Engineer: The target is a phage-related protein from Desulfotalea psychrophila: MMGMKWKISFYSEKVEKRTLAFSAGILANFIHIVDMMEDLGPSLGEPYTKAFGNGLFEIRARGKEGIGRSFFGTLKGREIIILHSFVKKSQKTPQKEIKVATKRLKKVK

The starting binder is a nanobody: QVQLQESGGGLVQAGGSLRLSCAASGTDFSKDFMGWYRQAPGKQREWVAGILPDGRTLYADFVKGRFTISRDNAKNTVFLQMNSLKPEDTAVYYCNRILLFNRGSRGPWGKGTQVTVSS

Backbone model:
């Protein structure tokens, strides 16, 4: 796994601000996961990430306050792009959130 | 060119304290999410602490109230006050930007500053 590092970016300033609004525990775990992805790439697997198919993945950042979820995709040149961030109390991801992320992924590819 | 220079490391006994500094040049970091990382030999670099532009601070779970991150925007400098040091804190400490907008990379790492905690 000693390869070139992955670049991590946000779809927009709004997505970045929304991600940074995660509670302290969730944001700390998000940073840990993103740091691992920078070195190891997007396919960390559970408990850190989940694949949704069609190039869409989810970061699952766990804290005392709940689980922060950030959809991401990959772009050419070893780039991971954070598409949508939100918090849910359960593991079920609403279709609305998946559709937002899917639409954004199509726009950047 | 953006450059980061870490300083303030050294050898201390367990229970001791150190204050690390990170001076940035080549850009203004006052609007960036800045953080401290550490890397022990043979280990992956791990996040320690972060400070947002609005002053909110964040810490890794292992910190447990022992470290305090701060910044002086006038000096373009970030600090890490480390108290109650343990042998497990032995590592090279680095600072850098944590998250970036506009699809850029976080930029080059500095040389770091060695912290060695003896039992």
């Amino acid at each position: 796994m000693m390869g070139m590092k992955w670049k991590i970016s946000f779809y927009s300033e709004k997505v970045e601000k929304r991600t940074l609004a995660f509670s302290a525990g969730i944001l700390a775990n998000f940073i840990h996961i993103v740091d691992m992805m920078e070195d190891l790439g997007p396919s960390l697997g559970e408990p850190y990430t989940k694949a949704f198919g069609n190039g869409l993945f989810e970061i699952r950042a766990r804290g005392k306050e709940g689980i922060g979820r950030s959809f991401f995709g990959t772009l050419k040149g070893r780039e991971i792009i954070i598409l949508h961030s939100f918090v849910k109390k359960s593991q079920k991801t609403p279709q609305k959130e998946i559709k937002v992320a899917t639409k954004r992924l199509k726009k950047v590819k | 060119q953006v450059q980061l220079q870490e300083s303030g490391g050294g050898l201390v006994q367990a229970g001791g304290s150190l204050r690390l500094s990170c001076a940035a040049s080549g850009t203004d970091f006052s609007k960036d999410f800045m953080g401290w990382y550490r890397q022990a030999p043979g280990k992956q670099r791990e996040w320690v602490a972060g400070i947002l532009p609005d002053g909110r601070t964040l810490y890794a779970d292992f910190v447990k109230g022992r470290f305090t991150i701060s910044r002086d925007n006038a000096k373009n400098t970030v600090f890490l006050q480390m108290n109650s040091l343990k042998p497990e804190d032995t590592a090279v400490y680095y600072c850098n930007r944590i998250l970036l907008f506009n699809r850029g990379s976080r930029g080059p790492w500095g040389k770091g500053t060695q912290v060695t905690v003896s039992s």

Where do they meet?

Analyst: The site is largely helical. Target Phe10, Leu20, Leu27, Phe30 and Ile31 form a hydrophobic patch, met by binder Phe33, Trp47, Leu52, Leu58, Ile98, Leu99 and Phe101. Binder Arg56 hydrogen-bonds to the target backbone, and Arg106 pairs with target Asp35 and Glu38. Numbering is sequential along each chain, not by an antibody scheme. Every structure and binding outcome here comes from computation, not experiment.

Engineer: True or false: Leu58→Met + Leu99→Thr changes binding very little.

Analyst: False; predicted binding deteriorates sharply, so the starting design stays. In CDR2, Leu58 rests on target Ala24 and Leu27, while in CDR3, Leu99 meets target Phe10, Leu20 and Phe30. The variant cannot be placed reliably. Small, polar threonine may suit that patch poorly, but neither mutation is isolated.

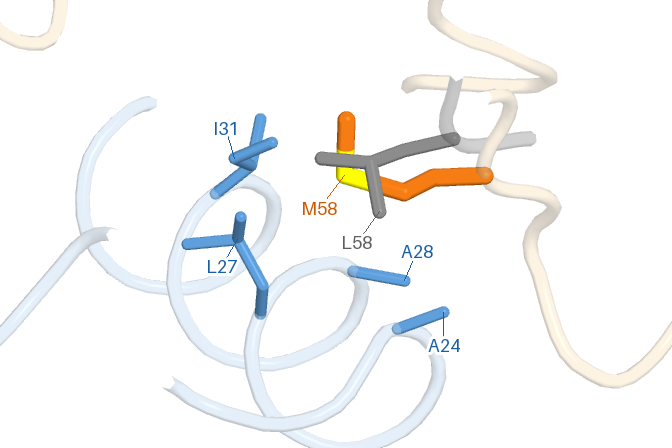
Leu58→Met, with the old side chain gray, the new one orange, and target Ala24, Leu27, Ala28 and Ile31 blue. Dashes in these pictures mark polar contacts in a single prediction; the discussion ignores those that don't recur across predictions.

Engineer: Does Leu99→Phe reduce affinity for the target?

Analyst: No, it raises predicted affinity and is carried forward. Phenylalanine keeps leucine's partners and adds target Ile31, suggesting that the larger ring covers the hydrophobic patch more fully.

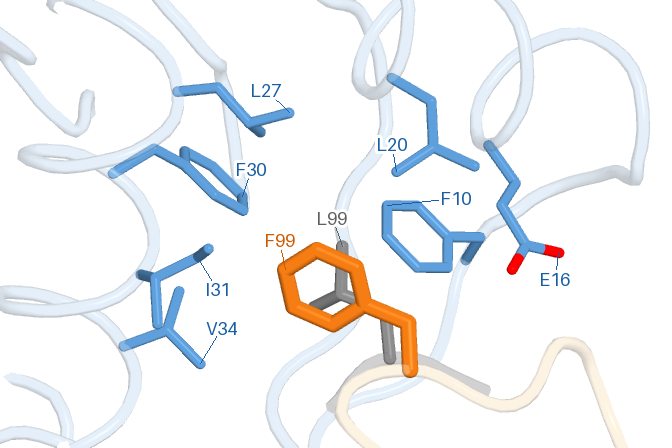
Leu99→Phe among target Phe10, Leu20, Phe30 and Ile31.

Engineer: Does Phe101→Ser sacrifice binding strength?

Analyst: No, modelled strength is about the same, and the mutation is not kept. Phe101, in CDR3, lies against target Ser12 and Glu13, with a backbone hydrogen bond to target Glu16. Serine only grazes that polar edge, so the ring apparently contributes little in this pose.

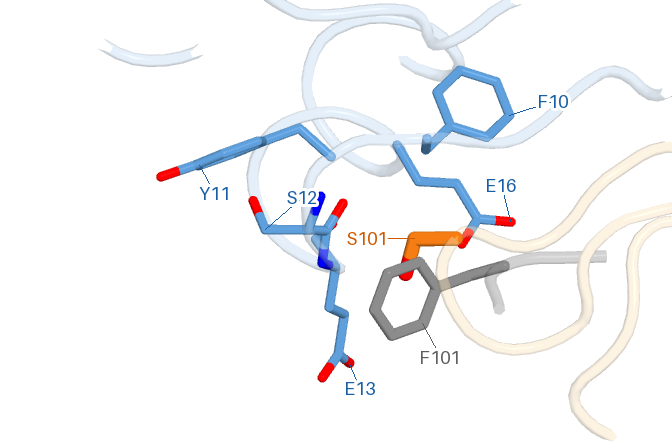
Phe101→Ser beside target Ser12, Glu13 and Glu16.

Engineer: With Leu58→Val, would the complex be more or less stable?

Analyst: More stable, by prediction, so valine stays. It retains target Ala24 and Leu27 and adds Ala28, while binder Trp47 gains contact with target Asp35. A compact, branched side chain may fit better against this alanine-rich stretch of helix.

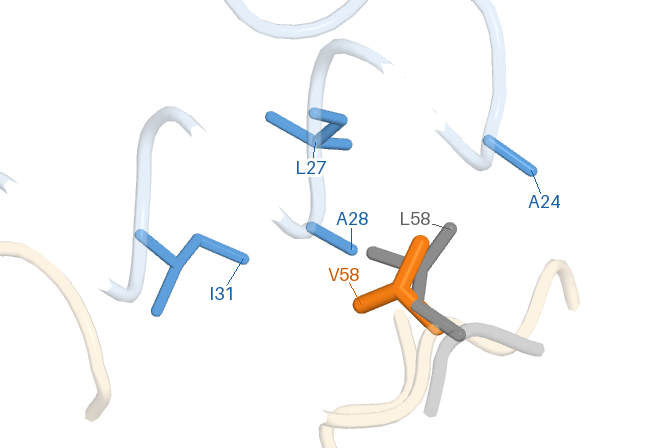
Leu58→Val against target Ala24, Leu27 and Ala28.

Engineer: Predict the consequence of Ile98→Val + Leu100→Ala for target engagement.

Analyst: Probably stronger engagement, and both CDR3 mutations join the best design so far. Position 98 sits on target Ile31 either way. Leu100 brushes target Ile8 and Phe10, and alanine only Ile8. These contacts do not explain the gain or show which mutation supplies it.

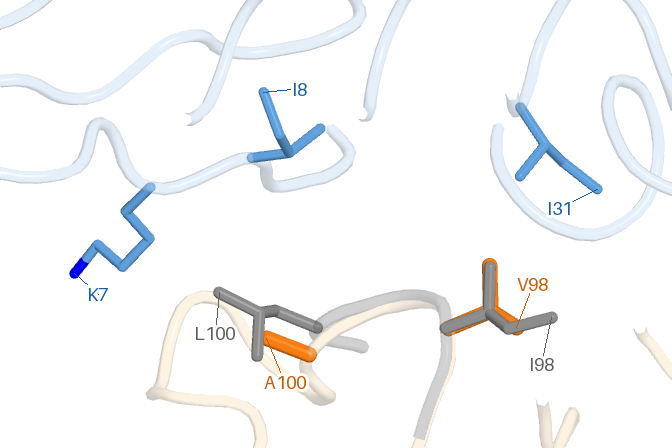
Ile98→Val + Leu100→Ala near target Lys7, Ile8 and Ile31.

Engineer: How does the reversal Phe99→Leu change affinity?

Analyst: It probably leaves it about unchanged, and Phe99 stays. The pose shifts, with leucine keeping target Phe10, Phe30 and Val34 and trading Leu20 for Ile31. Binder Arg106 gains a salt bridge to target Asp35, while Trp47 loses a backbone hydrogen bond there. The rearrangement may offset the smaller side chain.

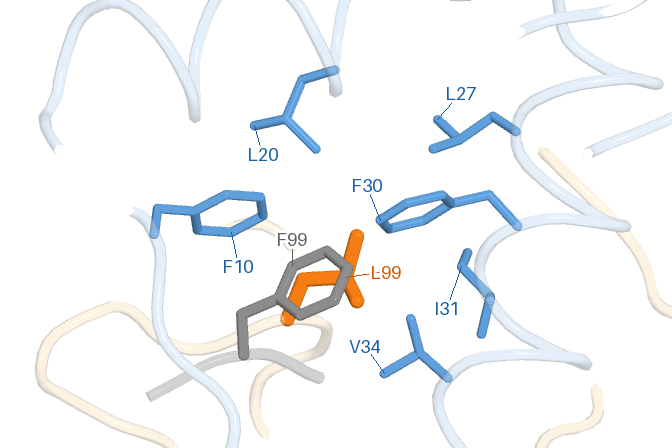
Phe99→Leu among target Phe10, Phe30, Ile31 and Val34.

Engineer: Does Arg56→Pro reduce affinity?

Analyst: Yes, predicted affinity falls, so arginine stays. This CDR2 residue hydrogen-bonds to the backbone of target Leu20, whereas proline has no donor and makes no lasting contact. Binder Leu52 also loses target Leu27.

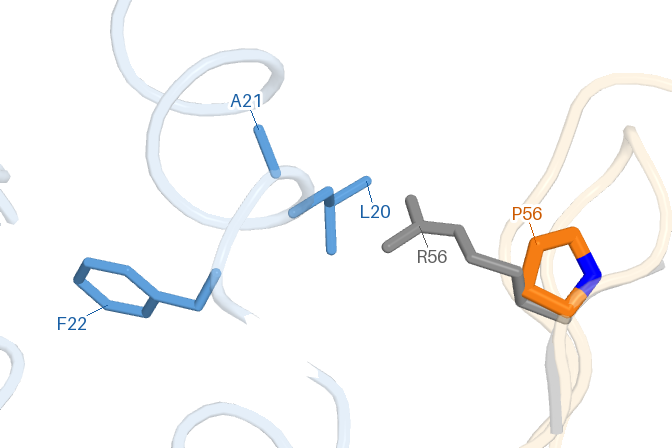
Arg56→Pro beside target Leu20, Ala21 and Phe22.

Engineer: Does Phe33→Val + Leu52→Pro sacrifice binding strength?

Analyst: No, computed strength improves, and both are carried forward. Phe33, in CDR1, covers target Leu20 and Ile31, and Leu52, in CDR2, meets target Leu27; their replacements only skim the surface. Elsewhere, framework Tyr37 gains a hydrogen bond to target Asp35 as Trp47 loses its backbone bond there. Trp47 also picks up target His32, and Val58 target Ala28. Less bulk may let neighbouring residues settle closer, though neither mutation can be credited alone.

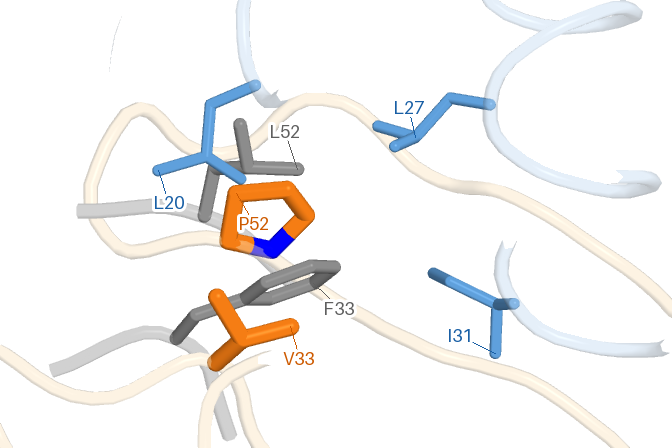
Phe33→Val + Leu52→Pro near target Leu20, Leu27 and Ile31.

Engineer: With Arg56→Lys, would the complex be more or less stable?

Analyst: Far less stable in the model, so arginine stays. Arg56 now hydrogen-bonds to the backbone of target Leu20 and Phe22. Lysine holds neither, the pose shifts, and Tyr37 and Trp47 lose target Asp35. Positive charge alone seems insufficient; arginine's reach and branched array of donors probably matter.

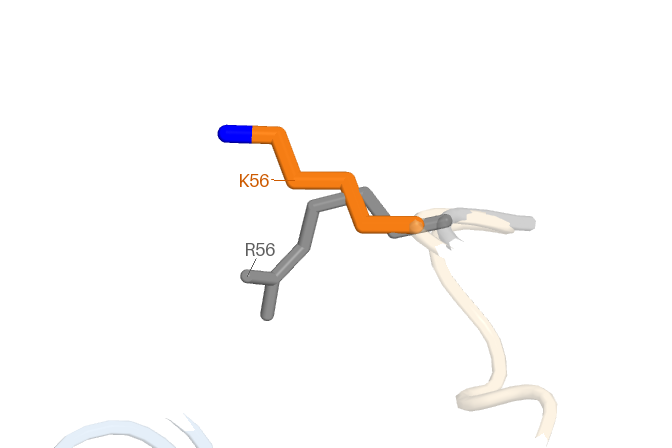
Arg56→Lys, with the old binder laid onto the new pose and no target residue close enough to draw.

Engineer: Predict the consequence of Phe99→Gln + Gly104→Val for engagement.

Analyst: Probably much weaker engagement, and neither is kept. In the best design so far, Phe99 occupies a different spot, against target Trp6, Lys7, Ile8, Val34 and Glu38. Glutamine only grazes it, and valine loses Gly104's faint contact with target Ile8. Lost aromatic packing is a plausible cause, but replacing glycine could also constrain CDR3.

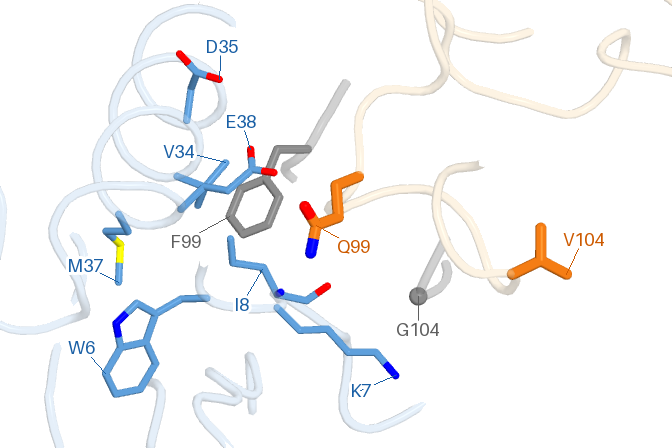
Phe99→Gln + Gly104→Val near target Trp6, Lys7, Ile8, Val34 and Glu38.

Engineer: How does Asn102→Ser + Arg103→Val change affinity?

Analyst: It probably lowers it, so both CDR3 mutations are dropped. Asn102 brushes target Ile8, and Arg103 forms a salt bridge with target Glu16. Neither replacement keeps a steady contact. The missing charge pair may be responsible, though this step does not isolate it.

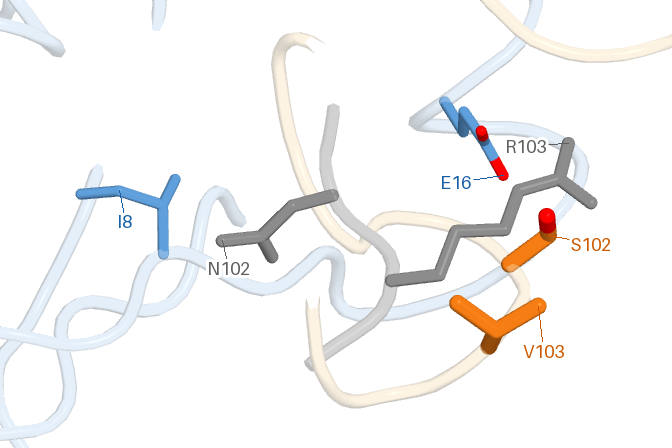
Asn102→Ser + Arg103→Val near target Ile8 and Glu16.

Engineer: True or false: Val98→Phe + Phe101→Tyr changes binding very little.

Analyst: False; predicted binding deteriorates greatly, and neither is kept. Position 98 extends from target Ile31 to Phe30 and Val34 as well. But Phe101 now lies in the hydrophobic patch, on target Phe10, Leu20, Leu27, Phe30 and Ile31, whereas tyrosine sits out by target Tyr11, Ser12 and Glu13. The new ring at 98 may crowd it out, or its hydroxyl may resist burial.

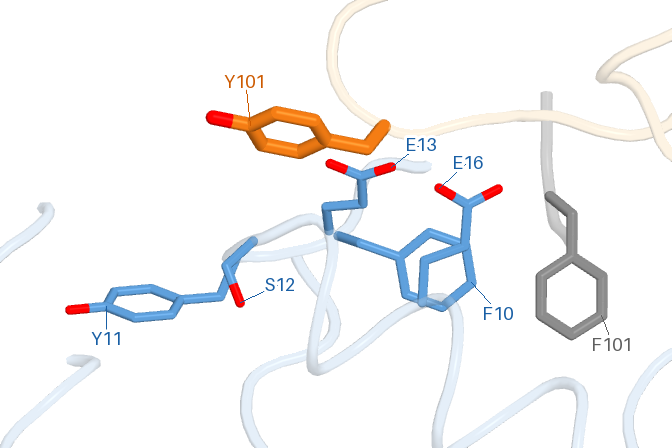
Phe101→Tyr near target Tyr11, Ser12, Glu13 and Glu16, with the old binder laid onto the new pose.

Engineer: Does Phe99→Tyr reduce affinity?

Analyst: Yes, predicted affinity drops steeply, so Phe99 stays. Tyrosine keeps target Ile8 and Glu38 but loses Trp6, Lys7 and Val34, and binder Tyr37 loses its hydrogen bond. The only addition is a hydroxyl, which may lack room or a bonding partner here.

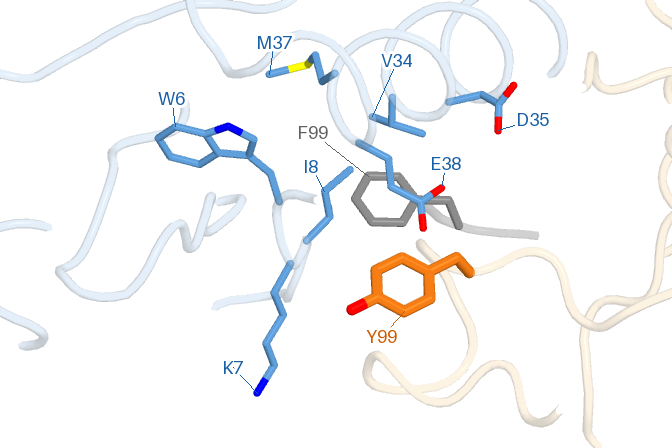
Phe99→Tyr among target Trp6, Lys7, Ile8, Val34 and Glu38.

Engineer: Does Arg103→Asn sacrifice binding strength?

Analyst: Yes, much of the modelled strength goes, and arginine is retained. The salt bridge to target Glu16 gives way to a light touch on target Ile8, and Trp47 loses target Asp35. This single mutation supports the idea that position 103 needs a long, positive side chain.

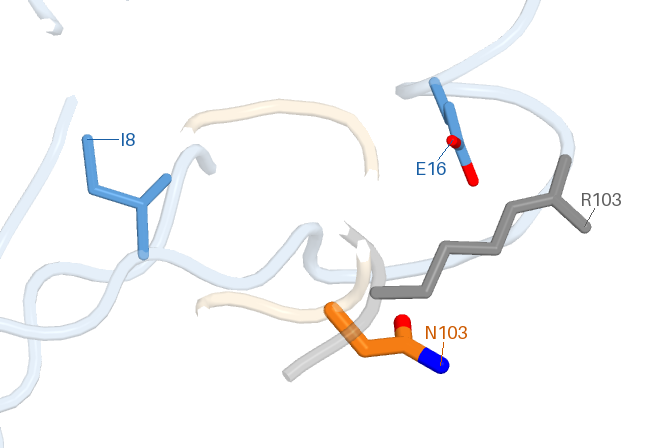
Arg103→Asn near target Ile8 and Glu16.

Engineer: With Val98→Leu + Ala100→Gly, would the complex be more or less stable?

Analyst: Less stable, by prediction, so neither is adopted. Leucine still meets target Ile31. Ala100 now nestles against target Phe30 and Val34, while glycine merely brushes target Ile8. The pose shifts, sending Phe99 back toward target Phe10, Leu20 and Phe30. Either added bulk at 98 or added flexibility at 100 could unsettle the loop.

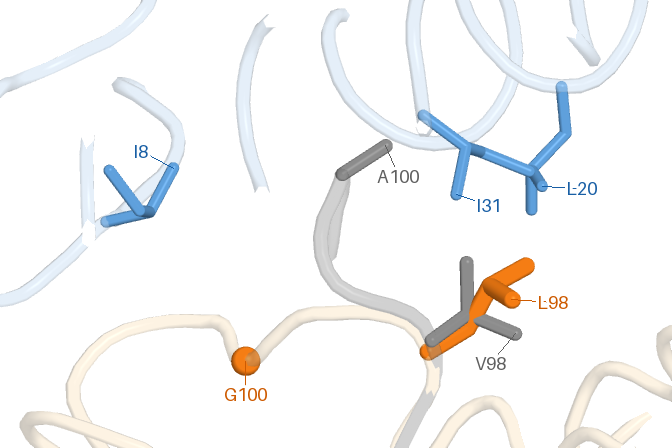
Val98→Leu + Ala100→Gly near target Ile8, Leu20 and Ile31, with the old binder laid onto the new pose.

Engineer: Predict the consequence of Phe99→Leu in the best design so far.

Analyst: Probably much weaker engagement, so Phe99 stays. Leucine leaves the spot by target Trp6 and Ile8 for target Phe10 and Phe30, and binder Ala100 loses its packing. The same mutation is about neutral at step six, so the ring's value appears to depend on how CDR3 is seated.

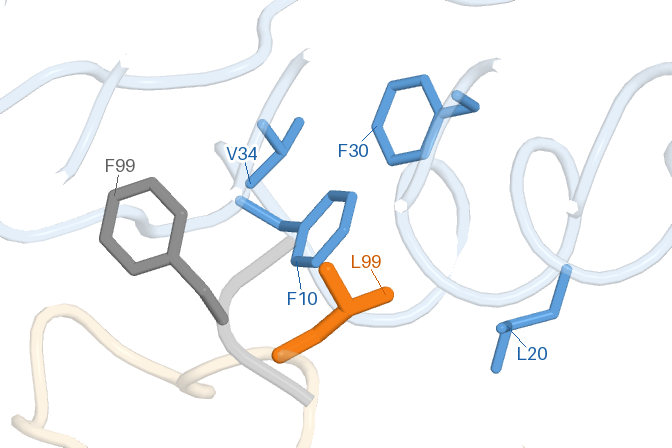
Phe99→Leu near target Phe10, Leu20, Phe30 and Val34, with the old binder laid onto the new pose.

Engineer: How does Phe99→Tyr + Arg103→His change affinity?

Analyst: It probably lowers it greatly, and both are dropped. Tyrosine loses target Trp6 and Val34. Histidine, shorter and mostly neutral, grazes target Glu16 without a salt bridge. Both losses echo the single mutations at these positions.

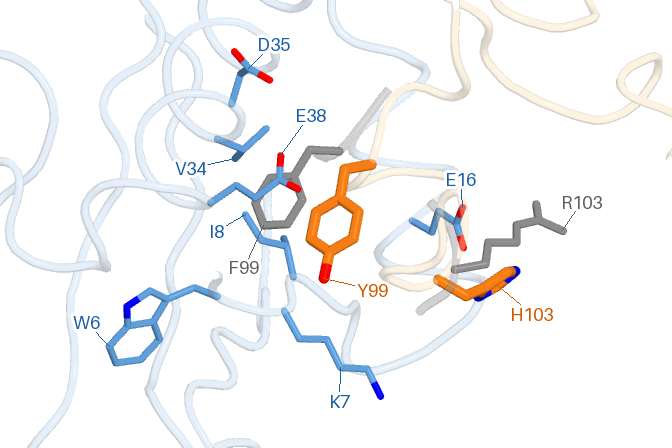
Phe99→Tyr + Arg103→His near target Trp6, Ile8, Glu16 and Val34.

Engineer: True or false: Phe99→Asp + Arg106→Tyr changes binding very little.

Analyst: False; computed binding deteriorates severely, and neither is kept. No reliable pose emerges, so the new contacts are unknown. Aspartate replaces a hydrophobic ring with negative charge near target Glu38, while tyrosine cannot make Arg106's salt bridge to that same residue. Either could be costly.

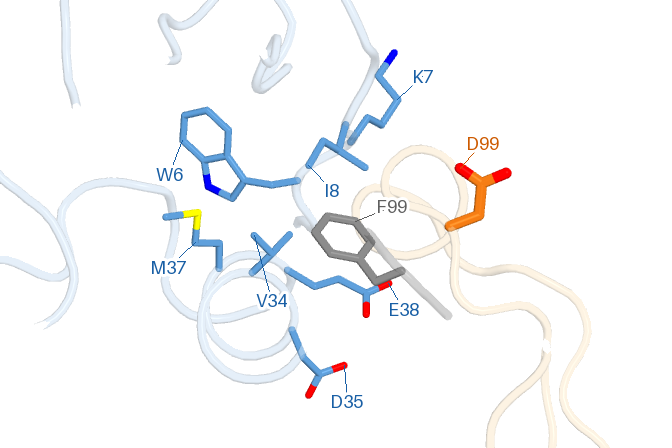
Phe99→Asp near target Trp6, Ile8, Val34 and Glu38, with the variant laid onto the earlier design's pose.

Engineer: Which design is best overall?

Analyst: The one from step eight, carrying Phe33→Val + Leu52→Pro + Leu58→Val + Ile98→Val + Leu99→Phe + Leu100→Ala. It is predicted to bind far better than the start, with a confidently modelled interface: QVQLQESGGGLVQAGGSLRLSCAASGTDFSKDVMGWYRQAPGKQREWVAGIPPDGRTVYADFVKGRFTISRDNAKNTVFLQMNSLKPEDTAVYYCNRVFAFNRGSRGPWGKGTQVTVSS

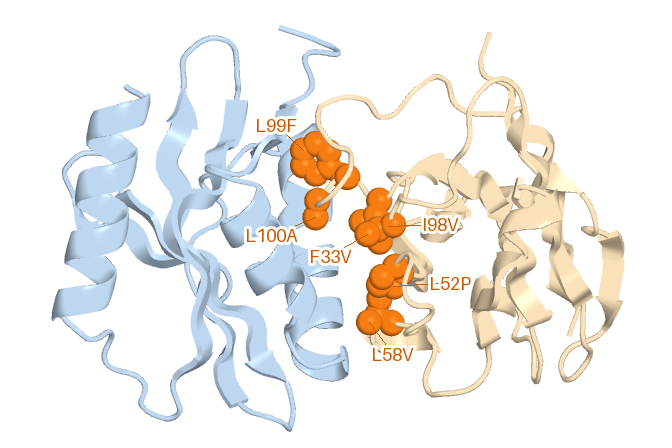
The whole final complex, with the target pale blue, the binder pale orange, and side chains that differ from the start as orange spheres.

Engineer: What does this target want from a binder?

Analyst: The predictions favor phenylalanine at binder position 99, against target Trp6, Ile8 and Val34, and at 101, across the hydrophobic patch. Around them they favor compact residues: Val58 and, on evidence from paired mutations, Val33, Pro52, Val98 and Ala100. Framework Trp47 lies along the target helix from Ala28 to Asp35.

The favored polar anchors are Arg56 to the target backbone at Leu20 and Phe22, Tyr37 to target Asp35, Arg103 to target Glu16, and Arg106 to target Glu38. Once this arrangement is in place, the predictions argue against leucine or polar groups at 99 and against replacing Arg56 or Arg103. Less certainly, they discourage enlarging 98, glycine at 100 and tyrosine at 101.